Target, the DUF3052 domain-containing protein from Janibacter: MTGESTEQGDDIARDAVAKLGFTKEQIVQEYGWDDDVDEALRLAIEDVVGDPIEDESYTGVVDAVILWWRDGDGDLTDALVDTLGTLAEGSSIVLLTPRPGQPEEVDPSEVDEAATTAGLHTSGNVMCSEHWVATRLAARKGVA

Starting nanobody, numbered sequentially along the chain: EVQLVESGGGLVQAGGSLRLSCVASGITFDLEAMAWYRQPPGNERDWVATIVGPDIDYADSVKGRFTVSRDNAKNTLYLQMNSLEPEDTATYYCWDIEESIWGQGTLVTVSS

Backbone model:
């Protein structure tokens, strides 16, 4: 036994991190941080990857990007394109939007449209908390 | 793969009622996290209601008139719509949050 037991209170964040595909030693960059973000999720990601999440000023190559996005934050397509500059080829973006019914929710069809326009595709969603849903986005293999 | 098919839409007089169904089919059935949306003609799609586990939330415009329920034995999500108003006219869609899939929609028309 590792000397630790699973706590009910962390299970959602831990399960979300596993479903989103974060692994040890990844470099993760964050866009769109504000005081409404899911801190339990952020800490769970950092615990798995083993380093703090980098902010938007980071210029090195990253293995994953997380993007917090709310209705009213501007043009989602542009935001997604902006995240591609540091992302390693074949890696993914985790888009975090408010859960359906929250005041700043983003229509799921707008997520699909923005992703397609940015050259990405969606591969399902993960319920991260009472307030946030994560959408996994990945670059399409080649433009063809 | 989960597929969603809505039904139960139609023409109804103001003040009337309709019950919509959203039947899930495919390899995996899990109605744990579902939502109803609607798209009025010529307008953007609007959120109507969300059910996640035991928690149900409604848009202010439908609270007290609409009720969401699910029957996991039948893999079906329901939207009971009472006291319908002309502004409820829309194509109604169910959406599976985790699978990120939409149904094809069912049209509700409320005449004044």
């Amino acid at each position: 036994m590792t000397g630790e037991s699973t706590e009910q209170g962390d299970d959602i964040a831990r399960d979300a991190v596993a479903k989103l595909g974060f692994t040890k030693e990844q470099i993760v960059q964050e866009y769109g941080w504000d005081d409404d973000v899911d801190e339990a999720l952020r800490l769970a990601i950092e615990d798995v990857v083993g380093d703090p999440i980098e902010d938007e000023s980071y210029t090195g190559v990253v293995d994953a990007v997380i993007l917090w996005w709310r209705d009213g934050d501007g043009d989602l397509t542009d935001a997604l394109v902006d995240t591609l500059g540091t992302l390693a080829e074949g890696s993914s973006i985790v888009l975090l939007t408010p859960r359906p019914g929250q005041p700043e929710e983003v229509d799921p069809s707008e997520v699909d449209e923005a992703a397609t326009t940015a050259g990405l595709h969606t591969s399902g969603n993960v319920m991260c908390s009472e307030h946030w849903v994560a959408t996994r986005l990945a670059a399409r293999k080649g433009v063809a | 793969e989960v597929q969603l098919v809505e039904s139960g839409g139609g023409l109804v007089q103001a003040g009337g009622s309709l019950r919509l169904s959203c039947v899930a089919s495919g390899i995996t059935f899990d109605l744990e996290a579902m939502a109803w949306y609607r798209q009025p003609p010529g307008n953007e799609r609007d959120w109507v209601a969300t059910i996640v586990g035991p928690d149900i939330d409604y848009a202010d415009s439908v609270k007290g008139r609409f009720t969401v329920s699910r029957d996991n034995a039948k893999n079906t999500l329901y939207l009971q719509m009472n006291s319908l108003e002309p502004e409820d006219t829309a194509t109604y869609y169910c959406w599976d949050i985790e699978e990120s899939i939409w149904g094809q929609g069912t049209l509700v028309t409320v005449s004044s």

All structures and outcomes here are computed predictions, and none has been measured.

## Mutant 1

Problem: What follows from two nanobody swaps, A to P at position 35 (CDR1) and E to D at position 99 (CDR3)?

Solution: The pair is predicted to impair binding, with no reliable pose. A35 only grazed target P100 and binder E99 had no stable contact, so neither swap can be singled out.

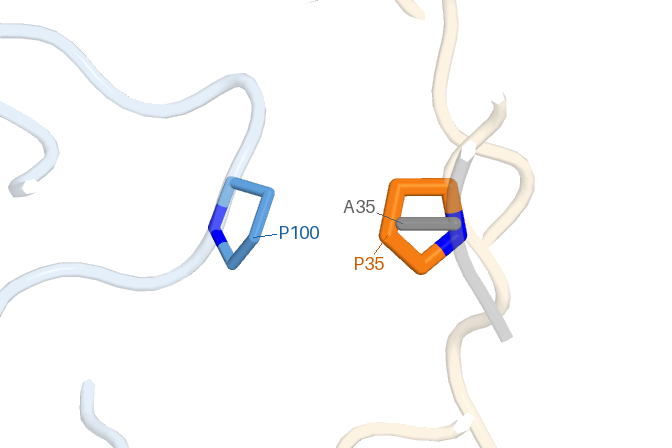
A to P at position 35 near target P100, with the old side chain gray, the new one orange and target residues blue. Here and below, any dashes link polar atoms that lie close in one sampled model; only those that persist from model to model count as bonds in the text.

## Mutant 2

Problem: What about A to G at position 35, with D to G at position 55 (CDR2)?

Solution: Computed binding drops sharply, and the pose is uncertain. Neither original residue gripped the target; two glycines may loosen the nanobody's backbone.

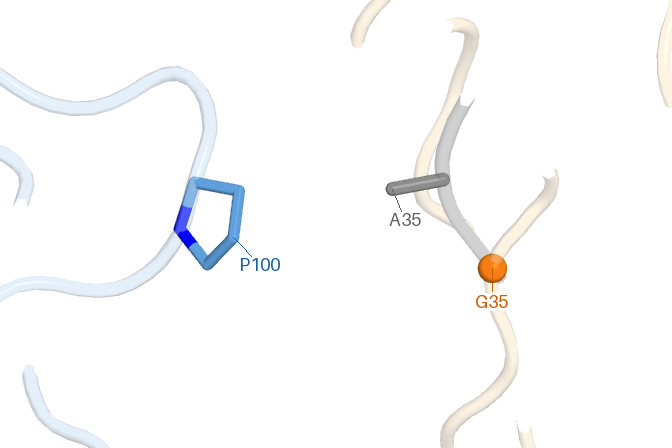
A to G at position 35, with target P100.

## Mutant 3

Problem: How does D to Y at position 57, in CDR2, fare?

Solution: The modelled interface deteriorates. Tyrosine rests against target R99, which aspartate only brushed, but binder V52 loses its contact there. The ring may merely displace a neighbor while giving up a complementary charge.

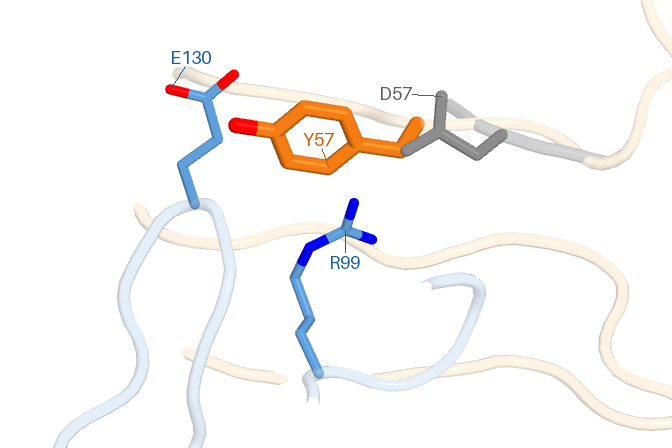
D to Y at position 57, with target R99 and E130.

## Mutant 4

Problem: What does I to L at position 97, in CDR3, do?

Solution: It is predicted to be very damaging, and leaves no dependable pose. Isoleucine lay against target P100, M127 and V133, its backbone hydrogen-bonded to N125. Leucine is the same size but branches farther out, so shape probably matters.

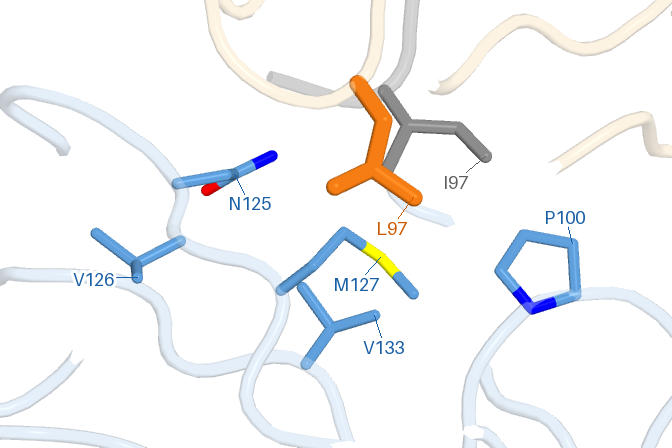
I to L at position 97, with target P100, N125, M127 and V133.

## Mutant 5

Problem: What comes of E to D at position 98, in CDR3?

Solution: Computed binding falls steeply, with no trustworthy pose. E98 paired backbone to backbone with target N125 and touched M127. Aspartate keeps the charge, but is shorter and may suit strand pairing less well.

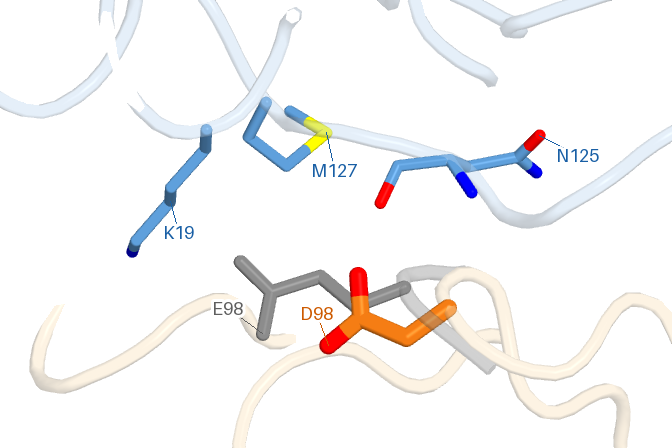
E to D at position 98, with target K19, N125 and M127.

## Mutant 6

Problem: How do F to I at position 29 (CDR1) and I to L at position 56 (CDR2) perform together?

Solution: They are expected to hurt, and the mutant's placement is doubtful. Neither original residue consistently touched the target, so contacts offer no explanation.

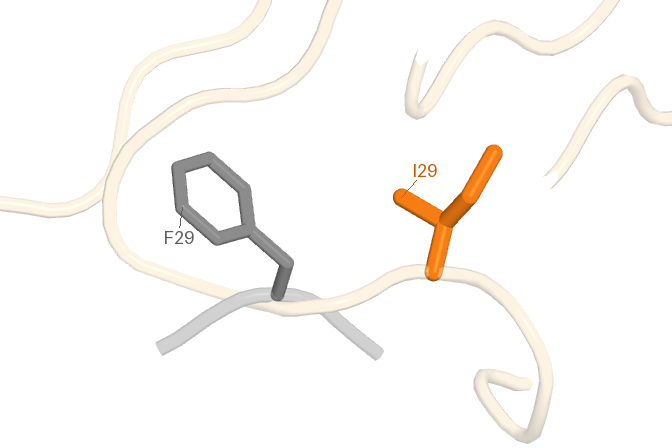
F to I at position 29, overlaid on the incumbent's pose, with no target residue near enough to draw.

## Mutant 7

Problem: What happens in CDR3 with I to V at position 97 and S to G at position 100?

Solution: The pair is predicted to be tolerated, without gain, so the incumbent stays. Valine loses target P100 but keeps M127, V133 and the backbone bond to N125, perhaps because it branches like isoleucine. Glycine, like serine, makes little contact, and binder E98 gains a salt bridge to target K19.

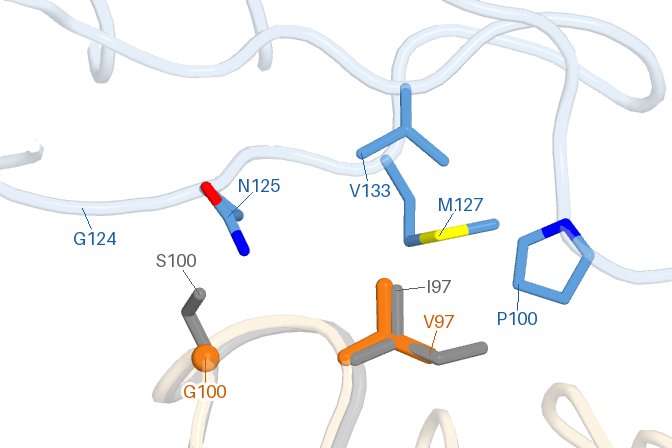
I to V at position 97 and S to G at position 100, with target P100, G124, N125, M127 and V133.

## Mutant 8

Problem: Does D to E at position 55 change anything?

Solution: Computed binding is about level, and the swap is dropped. The longer acid forms a salt bridge with target R99, as binder D57 now does. It also approaches the negative target E130, which may cancel the benefit.

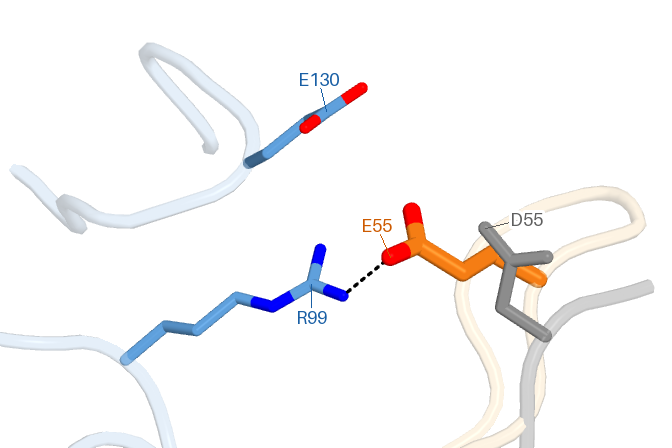
D to E at position 55, with target R99 and E130.

## Mutant 9

Problem: How does I to N at position 97 turn out?

Solution: It is predicted to impair binding severely, with no credible pose. A polar amide probably suits the hydrophobic patch of target P100, M127 and V133 poorly.

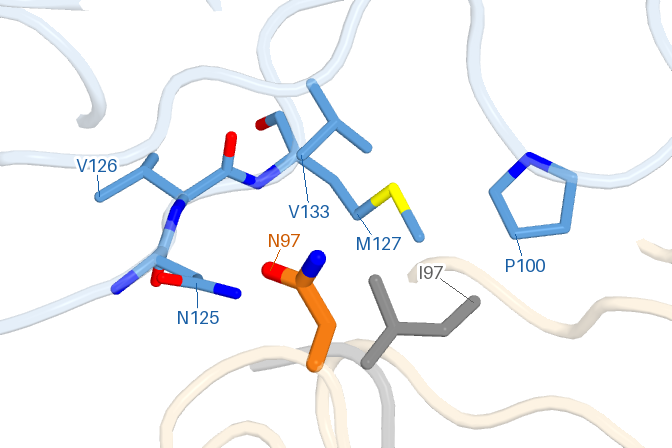
I to N at position 97, with target P100, N125, M127 and V133.

## Mutant 10

Problem: What results in CDR2 from V to W at position 52 and D to K at position 55?

Solution: The modelled interface improves, and this mutant becomes the incumbent. Valine touched target R99, whereas the broad tryptophan ring covers I12, M127 and S129. Lysine forms a salt bridge with target E130, where aspartate had no lasting contact. Binder D57 pairs with target R99, while binder I97 loses V133. Either swap, or both, could be responsible.

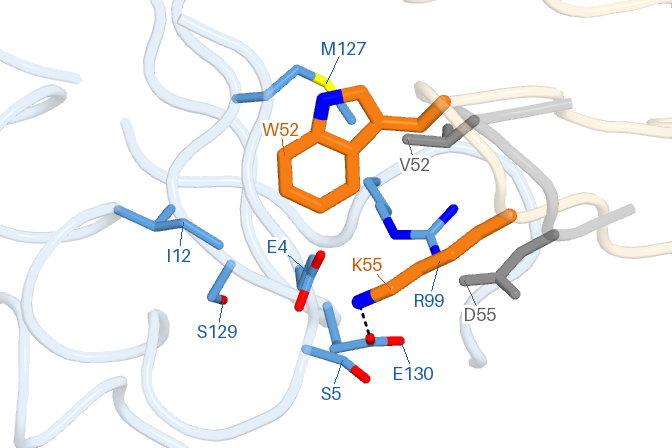
V to W at position 52 and D to K at position 55, with target I12, R99, M127, S129 and E130.

## Mutant 11

Problem: What is the effect of S to Y at position 100?

Solution: It is expected to hurt badly. Serine hardly reached target D112 and N125; tyrosine presses on both and hydrogen-bonds to D112 and the P108 backbone. These added contacts do not explain the decline.

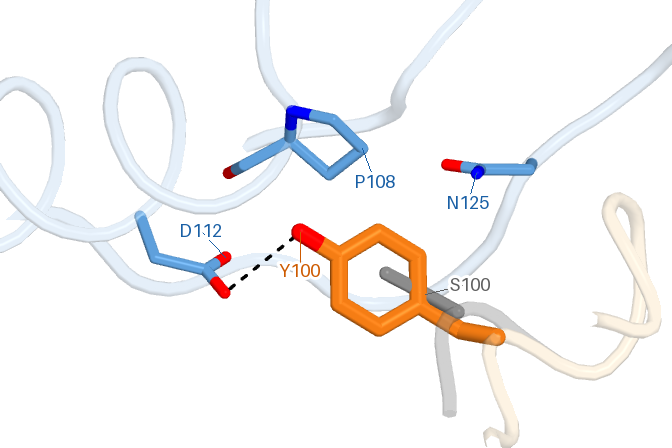
S to Y at position 100, with target P108, D112 and N125.

## Mutant 12

Problem: Where does T to L at position 50, in CDR2, lead?

Solution: Computed binding goes up, and the swap is kept. Threonine's hydrogen bond to the target P100 backbone gives way to leucine lying against R99, and binder Y37 gains packing with target E105. Nonpolar contact seems worth more here than that bond.

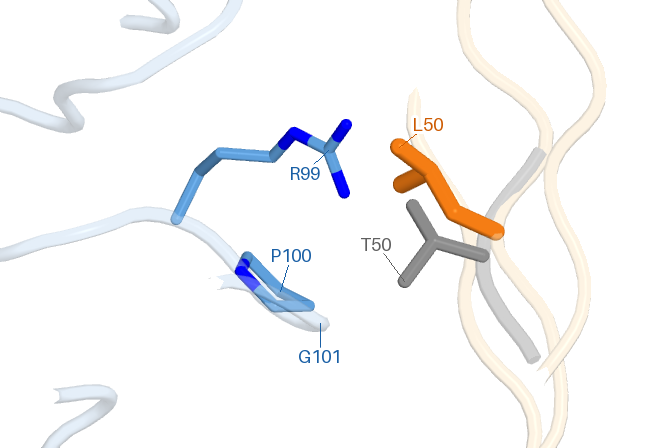
T to L at position 50, with target R99, P100 and G101.

## Mutant 13

Problem: What about S to R at position 100?

Solution: This is predicted to be advantageous and joins the incumbent. Where serine made glancing contacts, arginine forms a salt bridge with target D112, hydrogen-bonds to N125, T135 and the P108 backbone, and lies along T122 and G124. Its flexible reach and positive charge, which tyrosine lacks, probably outweigh binder W95's lost contact with target P100.

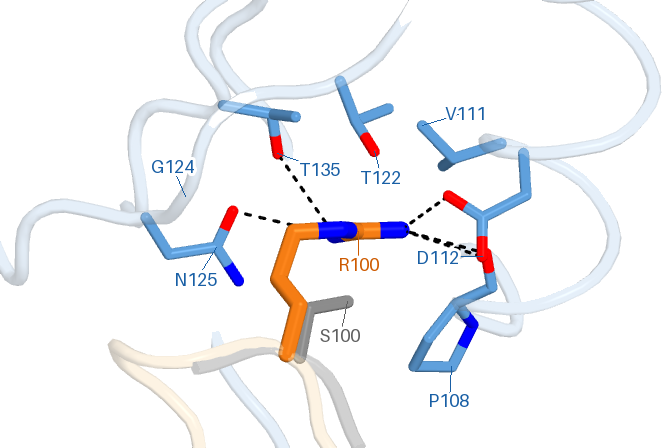
S to R at position 100, with target P108, D112, T122, G124, N125 and T135.

## Mutant 14

Problem: How does A to F at position 35 fare?

Solution: The modelled interface deteriorates greatly. The ring leans on target P100, which alanine only skimmed, but framework Y37 and R45 lose their hydrogen bonds to target E105 and S109. The bulk may wedge the surfaces apart.

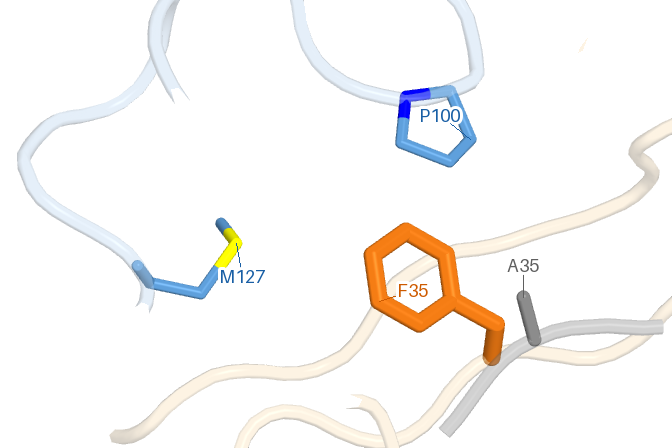
A to F at position 35, with target P100 and M127.

## Mutant 15

Problem: What follows from I to F at position 97?

Solution: Computed binding goes down sharply. Phenylalanine keeps target P100, M127 and N125 and adds V133, while binder Y37 loses packing with target E105. Contacts hardly explain so large a drop, though leucine, asparagine and phenylalanine all lack the branch beside the backbone that isoleucine and valine share.

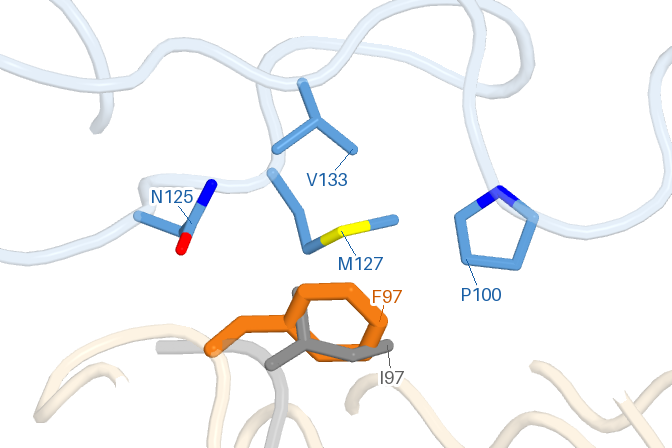
I to F at position 97, with target P100, N125, M127 and V133.

## Mutant 16

Problem: What does K to P at position 55 do?

Solution: It is predicted to be highly damaging. Proline removes a like charge near target R99, but also the salt bridge to E130. Binder R45 and E98 lose hydrogen bonds to target S109 and N125, suggesting that the rigid residue shifts the wider fit.

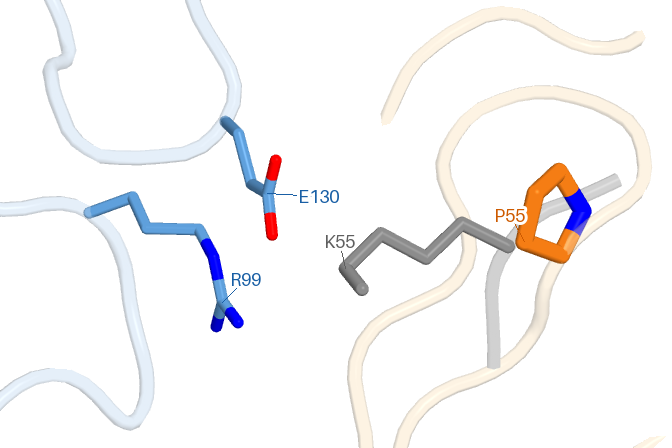
K to P at position 55, with target R99 and E130.

## Mutant 17

Problem: How does R to H at position 100 compare?

Solution: It is expected to hurt. Histidine hydrogen-bonds to target D112 and N125, but gives up the salt bridge and the contacts with P108, G124 and T135. Being shorter and mostly neutral, it probably cannot span this polar site.

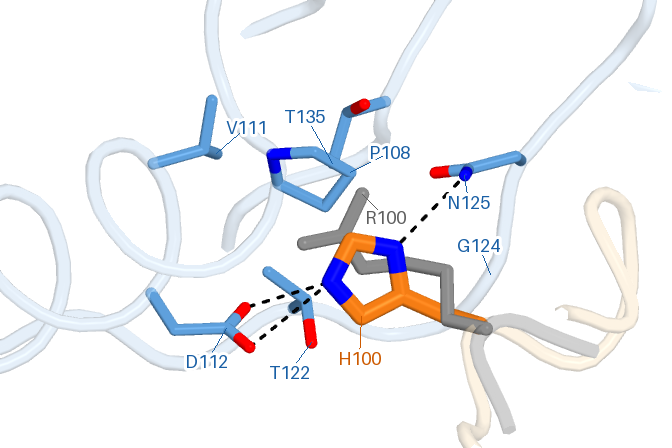
R to H at position 100, with target P108, D112, N125 and T135.

## Mutant 18

Problem: What comes of W to F at position 52?

Solution: The swap is predicted to impair binding. The smaller ring keeps target I12 and M127 but misses S129, and binder A33, R45 and E98 each lose a contact. Tryptophan's extra area may steady the whole pose.

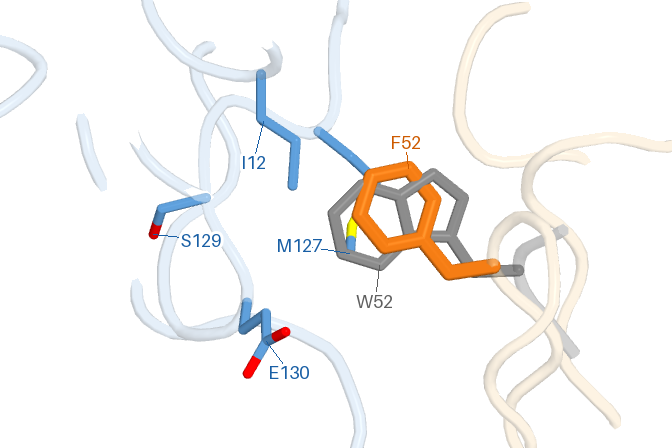
W to F at position 52, with target I12, M127, S129 and E130.

## What the target wants

The best design overall is mutant 13, with far better predicted binding than the start and a confidently modelled interface. It carries T to L at position 50, V to W at position 52, D to K at position 55 and S to R at position 100.

Final sequence: EVQLVESGGGLVQAGGSLRLSCVASGITFDLEAMAWYRQPPGNERDWVALIWGPKIDYADSVKGRFTVSRDNAKNTLYLQMNSLEPEDTATYYCWDIEERIWGQGTLVTVSS

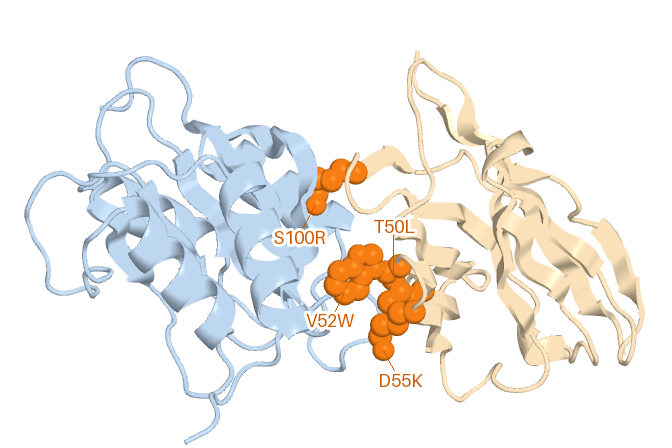
The final complex, with the target pale blue, the nanobody pale orange and the changed side chains as orange spheres.

In CDR3, the predictions favor a compact, beta-branched hydrophobic residue at 97 against target M127, glutamate at 98 pairing with the N125 backbone and reaching K19, and arginine at 100 facing D112 and its polar neighbors.

In CDR2, they favor leucine at 50 and aspartate at 57 beside target R99, a large aromatic at 52 over I12, M127 and S129, and probably lysine at 55 opposite E130. The nanobody's Y37, R45, W47, W95 and W102, never varied, hold the target stretch from P100 to S109.

The predictions argue against bulk at 35, proline at 55, tyrosine at 57, a shorter acid at 98, rings at 100, and leucine, asparagine or phenylalanine at 97. Extra contacts alone are no assurance of better computed binding, especially when existing ones are lost.